# Exploring a minibinder's interface with archaeal ribosomal protein uL5

The starting design is an 80-residue minibinder that rests its first and third helices against the target, uL5, a protein of the archaeal large ribosomal subunit.

Target sequence: MREIRVGKASLNIGVGMGGKKLSKAEGVLEEIVDQEPVRTYAKRTNKDFEITQGTPVGCKVTLRGEKAVSVLDRLLKAVGREINESSIDRNGNFSFGVDEHIEISGMEYNPEIGIYGLDVSVSLVRPGFRIKNRRRNPSKIPESHQIDKSETIQFLEENFSVEVV

Starting binder sequence: QKRKAYKQFKKIFRKIFNDEDNKEKYKYALELIELLKEKKDKITEHQKEVLEKYAQGLVDHSDDEYIKEAMRAFLELLNQ

A model of the two together, with the target as the first chain:
């Protein structure tokens, strides 16, 4: 069918603490994507204090399929459909941040909720390997299946009207 | 040019969102109006839509009528 498509989109809100702020961040993320997020936890004690290993520090959601495409389009609109070339790697991955969640279509300011930033990470894939489609882990991707930087830029320009800068 | 002006607006809105003193918030609200008079031509349609959300949120949720009135004036100017 098509050569390159969105494999997954991961959205993360880091708040550096648990409690009400984390619960509000979870609500914000769930409202954006209509999917229950999972918490993220500190792997190590943070040098700035108050963050010990195992403390919930944020939340994330991973999207696939049509939902990943539709949500990604909303997020790219929120950032003006511009992505830094430096945020595009050589393996079909790119990332960007949304500074404030209310920049996203359908989101409104509520002072009781506050303002949250998102980190968005996207992995592209080259379909056609359904029989032994790459497992999320283990195998090195053959060179013919890799998506290089120029292909990623072209995909963004053609499918999401993105200007790479 | 356009990113620079938009960032200035966002920075001032963040001061309003983060401050607890209504006198300071009102001062920042007035700064937003002055900035808009100067830089309205320097923001995109999408950026205008986002700034409208910020101002409307303050109109809808602020406890202070002066701040609300300033943000209504901002909205009126933004949509001229």

Helix 1 supplies mostly charged contacts. The binder's Arg3 forms a salt bridge with the target's Glu82, Lys10 with Asp99 and Glu103, and Arg14 with Glu100. Further along, Phe17 lies against the target's Tyr109 and Ile115.

On helix 3, the binder's His46 meets the target's Lys77, Val50 meets Glu103, and Tyr54 meets Glu100 and Ile102. Binder Lys53 hydrogen-bonds to the target backbone, while Leu58 and His61 sit along the target loop that carries Tyr109, Asn110 and Pro111.

All structures and outcomes here are computed, not measured. Each trial mutates the best design so far, called the working design.

## Trial 1: Histidine 46 to methionine

Swapping histidine 46 to methionine is predicted to leave an about equally good binder. The histidine rests against the target's Lys77 and hydrogen-bonds to its backbone. Methionine keeps the touch but loses the bond, which suggests that this bond contributes little. The starting design remains the working design.

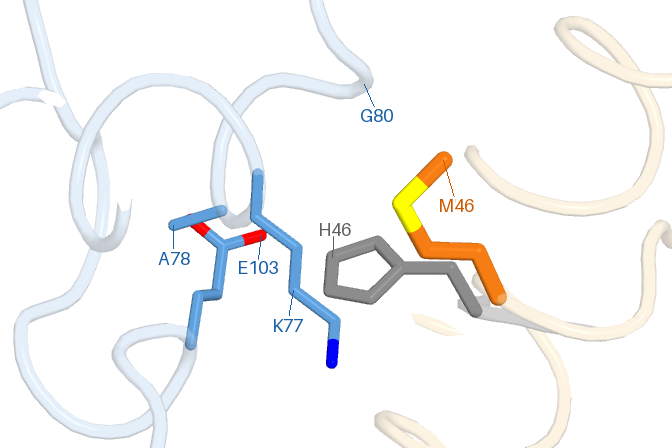
Histidine 46 (gray) to methionine (orange), with the target's Lys77, Ala78, Gly80 and Glu103 in blue. These views use one predicted model apiece and draw its polar contacts as dashes; the discussion ignores those that don't recur across predictions.

## Trial 2: Leucine 58 to tryptophan

For the leucine 58 to tryptophan variant, the computed result is a large gain in binding over the working design. From helix 3, leucine contacts the target's Tyr109, whereas tryptophan spans both Tyr109 and Pro111. Broad aromatic rings fit well against tyrosine and proline, so fuller coverage of this loop is a likely source of the gain.

Other contacts shift too. The binder's Val50 and Lys53 settle against target Ile102, and His46 against target Glu103. On helix 1, Lys10 loses its salt bridge to Glu103, and Phe17 draws away from Tyr109 and Ile115. Trp58 is carried forward.

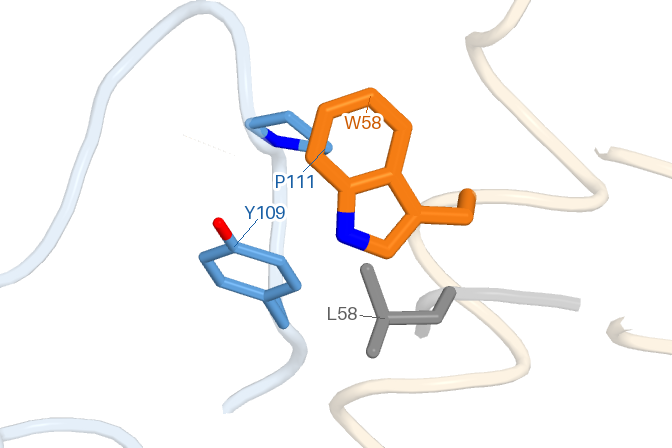
Leucine 58 to tryptophan, beside the target's Tyr109 and Pro111.

## Trial 3: Tyrosine 6 to valine and tyrosine 54 to phenylalanine

Two changes are made to the binder: tyrosine 6 to valine and tyrosine 54 to phenylalanine. The predicted outcome for binding is a decline.

Binder Tyr54 hydrogen-bonds to the target's Glu100 and nestles among Glu100, Ile102, Tyr109 and Ile115. Phenylalanine, lacking the hydroxyl, keeps the hydrophobic neighbors but loses Glu100. On helix 1, Tyr6 only grazes Glu100, and valine makes no lasting contact. The missing hydrogen bond is a plausible cause, though the mutations' effects cannot be separated. Neither is kept.

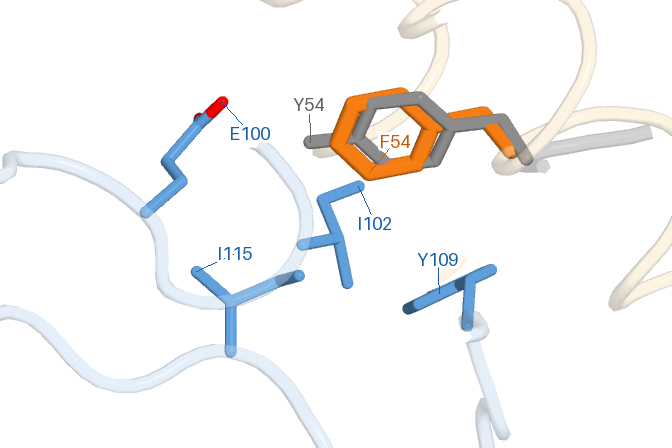
Tyrosine 54 to phenylalanine, among the target's Glu100, Ile102, Tyr109 and Ile115.

## Trial 4: Phenylalanine 17 to isoleucine and glycine 57 to glutamine

The variant combining phenylalanine 17 to isoleucine with glycine 57 to glutamine looks, in prediction, like a far worse binder than the working design. Both original residues skim the target's Tyr109 and Pro111. Ile17 now lies against Tyr109, and Gln57 against both.

Meanwhile, the binder's Trp58 loses Pro111, His46 loses Glu103, and Lys53 loses its packing with Ile102. New polar contacts from binder Tyr6 and Lys10 evidently do not compensate. Glutamine may crowd a space that glycine leaves open, but either mutation could be responsible, and both are dropped.

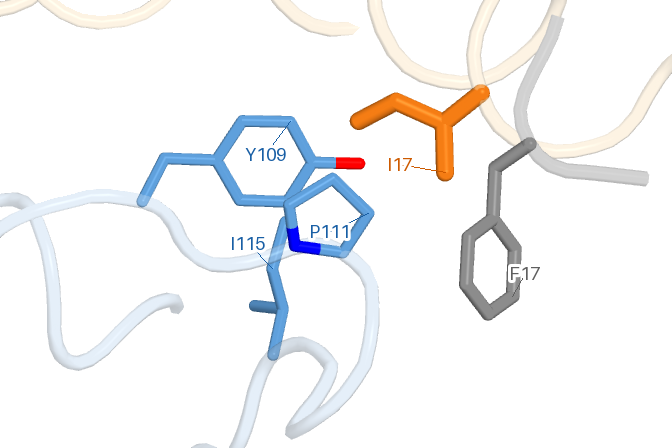
Phenylalanine 17 to isoleucine, with the target's Tyr109, Pro111 and Ile115.

## Trial 5: Histidine 46 to arginine

Relative to the working design, histidine 46 to arginine makes the modelled interaction neither clearly stronger nor weaker. His46 now leans on the target's Glu103. Arginine only brushes that residue and the stretch from Lys77 to Gly80, forming no salt bridge despite its charge. As with methionine, the position appears tolerant. His46 stays.

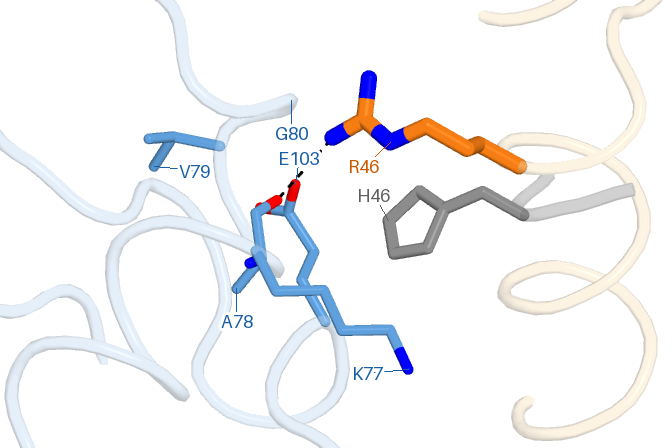
Histidine 46 to arginine, near the target's Lys77, Ala78, Val79, Gly80 and Glu103.

## Trial 6: Lysine 53 to arginine

Swapping lysine 53 to arginine is expected to leave a much weaker binder. The lysine hydrogen-bonds to the backbone of the target's Ile102, Ile104 and Met107, and lies against Ile102 and Met107. Arginine retains only the bond to Ile102. Elsewhere, target Glu103 regains a salt bridge with binder Lys10 but loses its contact with His46.

Positive charge alone seems insufficient. Lysine's compact ammonium group can sit among the carbonyl oxygens exposed where a helix turns into a loop, a geometry that arginine's wide, flat tip probably cannot match. Lys53 stays.

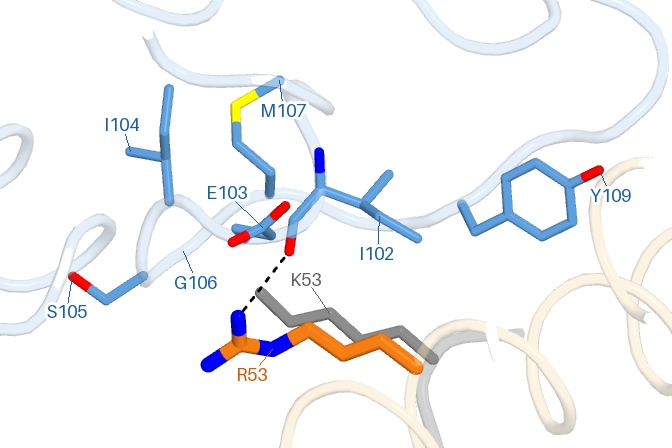
Lysine 53 to arginine, with the target's Ile102 through Met107 and Tyr109.

## Trial 7: Tyrosine 54 to arginine and glycine 57 to serine

With tyrosine 54 to arginine and glycine 57 to serine, predicted binding shows a large loss relative to the working design. Arg54 forms a salt bridge with the target's Glu100 and still touches Ile102 and Tyr109, but no longer Ile115. Ser57 moves against Tyr109.

The binder's Tyr6 and Lys10 gain polar contacts, while His46 slips off Glu103 and Lys53 loses its bond to Ile104 and its packing with Ile102. A salt bridge may be a poor trade for an aromatic ring in this partly hydrophobic site, although the serine could also contribute. Both mutations are discarded.

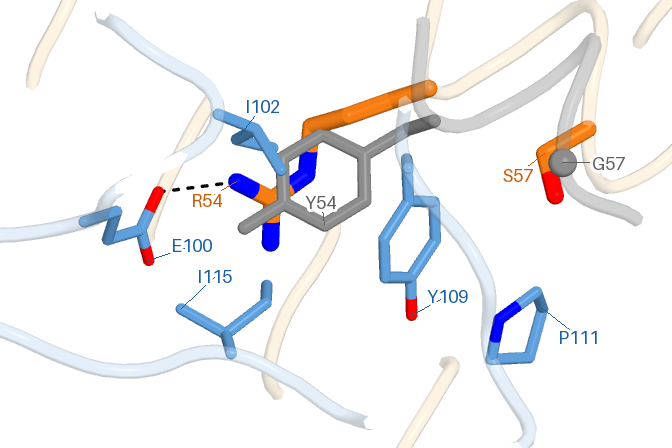
Tyrosine 54 to arginine and glycine 57 to serine, with the target's Glu100, Ile102, Tyr109, Pro111 and Ile115.

## Trial 8: Lysine 53 to phenylalanine

The binder is changed from lysine 53 to phenylalanine, and the computed outcome is a steep decline in binding. The variant cannot be placed reliably on the target, so its contacts are unknown. Phenylalanine's side chain cannot donate the hydrogen bonds that lysine makes to the target backbone, which offers a likely explanation. The working design is unchanged.

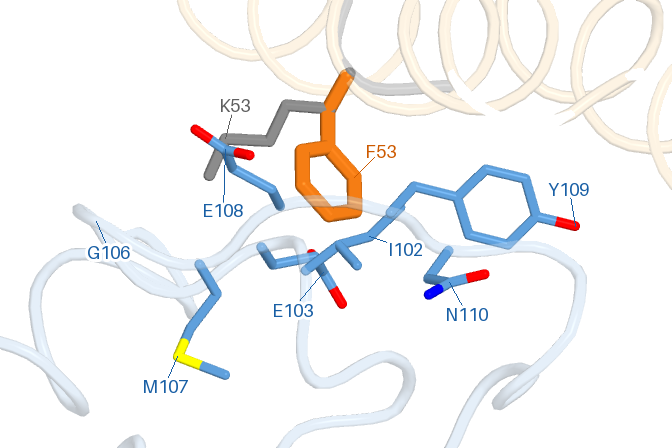
Lysine 53 to phenylalanine, laid onto the earlier design's pose, near target residues including Ile102, Gly106, Met107 and Tyr109.

## Trial 9: Valine 50 to histidine and tyrosine 54 to leucine

The variant with valine 50 to histidine and tyrosine 54 to leucine looks like a far worse binder than the working design, as modelled. Val50 sits against the target's Ile102 and Glu103. Histidine keeps those neighbors and adds a hydrogen bond to Glu100. Leu54 retains Ile102 and Tyr109 but gives up Glu100 and Ile115, and binder His46 loses Glu103.

Bonding to Glu100 from another position thus does not rescue this pair, though the histidine may carry its own cost. Neither mutation is kept.

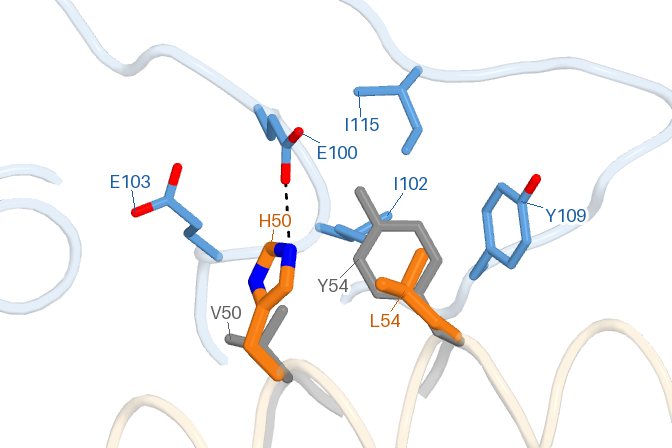
Valine 50 to histidine and tyrosine 54 to leucine, with the target's Glu100, Ile102, Glu103, Tyr109 and Ile115.

## Trial 10: Histidine 61 to threonine

Compared with the working design, histidine 61 to threonine leaves the predicted interaction about as strong. His61, on helix 3, lies over the target's Asn110 and Pro111, while the smaller threonine reaches only Pro111. The Asn110 contact therefore seems dispensable. The mutation is not adopted.

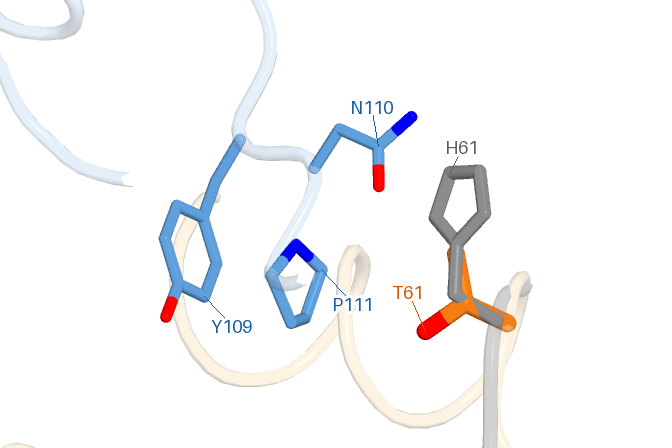
Histidine 61 to threonine, beside the target's Tyr109, Asn110 and Pro111.

## Trial 11: Tyrosine 54 to methionine

Swapping tyrosine 54 to methionine is predicted to give a much weaker binder. Methionine still touches the target's Ile102 and Tyr109, but loses Ile115 and all contact with Glu100, including the hydrogen bond.

This mutation isolates position 54. Tyrosine probably suits the site because it combines a ring that fills the hydrophobic space with a hydroxyl that reaches the acid. None of the replacements tried offers both. Tyr54 stays.

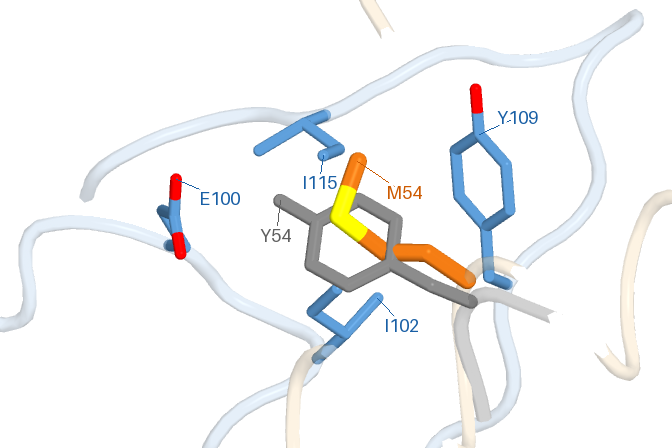
Tyrosine 54 to methionine, among the target's Glu100, Ile102, Tyr109 and Ile115.

## Trial 12: Phenylalanine 17 to glutamate and histidine 61 to tyrosine

For phenylalanine 17 to glutamate together with histidine 61 to tyrosine, the computed result is a gain in binding over the working design. Where Phe17 only skims the target's Tyr109 and Pro111, Glu17 hydrogen-bonds to Tyr109. Tyr61 covers the target's Asn110 and Pro111 as histidine does, but with a larger ring.

The benefit could come from turning an underused hydrophobic residue into a polar partner, from better coverage of the loop, or from both. Glu17 and Tyr61 join Trp58 in the working design.

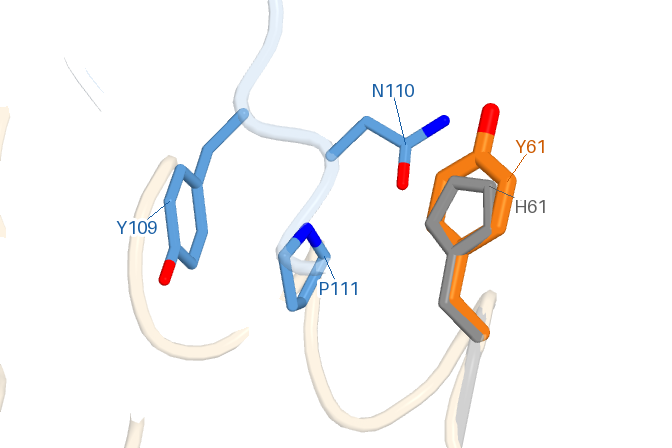
Histidine 61 to tyrosine, beside the target's Tyr109, Asn110 and Pro111.

## Trial 13: Glutamate 17 to proline and lysine 53 to glutamate

The binder receives two mutations: glutamate 17 to proline and lysine 53 to glutamate. The expected outcome is a sharp decline in binding.

Pro17 loses the bond to the target's Tyr109 and may distort helix 1. Glu53 touches target Glu108 but makes none of lysine's backbone bonds, as expected for a carboxylate facing carbonyl oxygens. Binder His46 also leaves Glu103, and helix 1 rearranges its polar contacts. The loss agrees with the other trials at position 53, though proline may share the blame. Both are dropped.

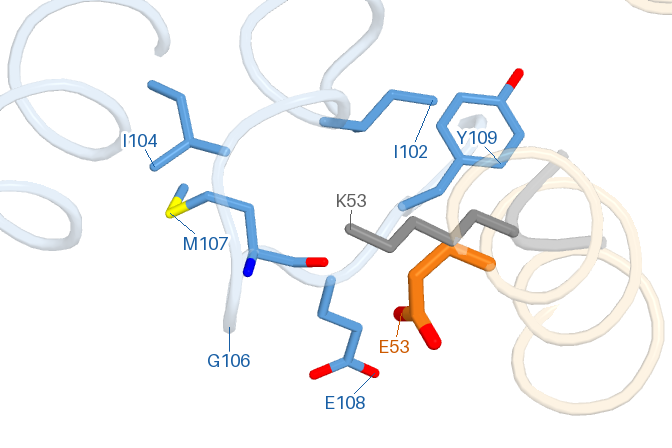
Lysine 53 to glutamate, with the target's Ile102, Ile104 and Gly106 through Tyr109.

## Trial 14: Aspartate 60 to lysine

The aspartate 60 to lysine variant looks, in prediction, like neither a better nor a worse binder than the working design. Asp60, on helix 3, has no persistent target partner. Lysine forms a salt bridge with the target's Glu108, which also gains a hydrogen bond from binder Tyr61. These contacts bring no clear benefit, perhaps because water competes well for such groups. Asp60 stays.

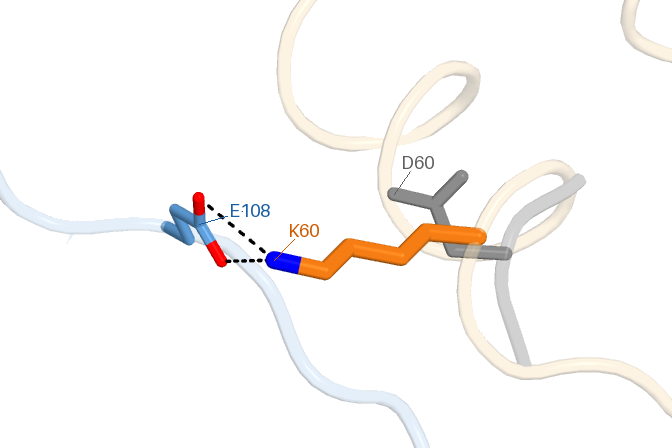
Aspartate 60 to lysine, with the target's Glu108.

## Trial 15: Lysine 7 to asparagine

Relative to the working design, lysine 7 to asparagine leaves the computed interaction essentially unchanged. Neither side chain engages the target from this spot on helix 1. Nearby, binder Lys10 loses a salt bridge to target Glu100 at no apparent cost. Lys7 stays.

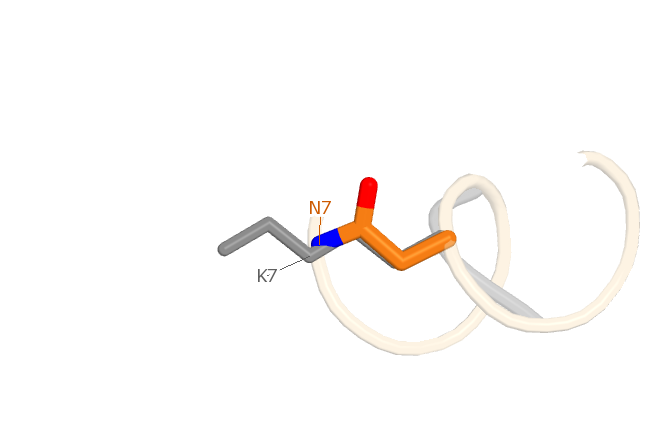
Lysine 7 to asparagine, with no target residue close enough to be drawn.

## The final design

The best design is the one from trial 12, carrying leucine 58 to tryptophan, phenylalanine 17 to glutamate and histidine 61 to tyrosine. It is predicted to bind far better than the start, and its interface is modelled with confidence.

Final binder sequence: QKRKAYKQFKKIFRKIENDEDNKEKYKYALELIELLKEKKDKITEHQKEVLEKYAQGWVDYSDDEYIKEAMRAFLELLNQ

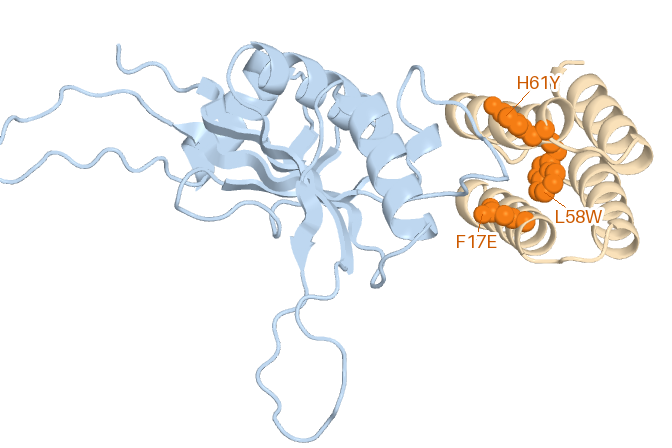
The final complex, with the target in pale blue, the binder in pale orange and the mutated side chains as orange spheres.

## What this target wants from a binder

The predictions favor an interface carried by helix 3, set against the target between Glu100 and Ile115. They favor lysine at binder position 53, bonding to the backbone of Ile102, Ile104 and Met107. At 54 they favor tyrosine, with its ring among Ile102, Tyr109 and Ile115 and its hydroxyl at Glu100. At 58 they favor tryptophan, broad enough to cover Tyr109 and Pro111.

Around this core, the binder's Glu17 and Tyr61 are favored as a pair. Keeping Val50 and Gly57 is prudent, although they are only ever changed alongside other mutations. Positions 7, 46 and 60 tolerate the substitutions tried.

The predictions argue against replacing Lys53, even with arginine, and against trading Tyr54 for a side chain that lacks its ring or hydroxyl. They also give little reason to chase peripheral salt bridges, since a close fit to the target's backbone and its Tyr109 loop appears to matter more.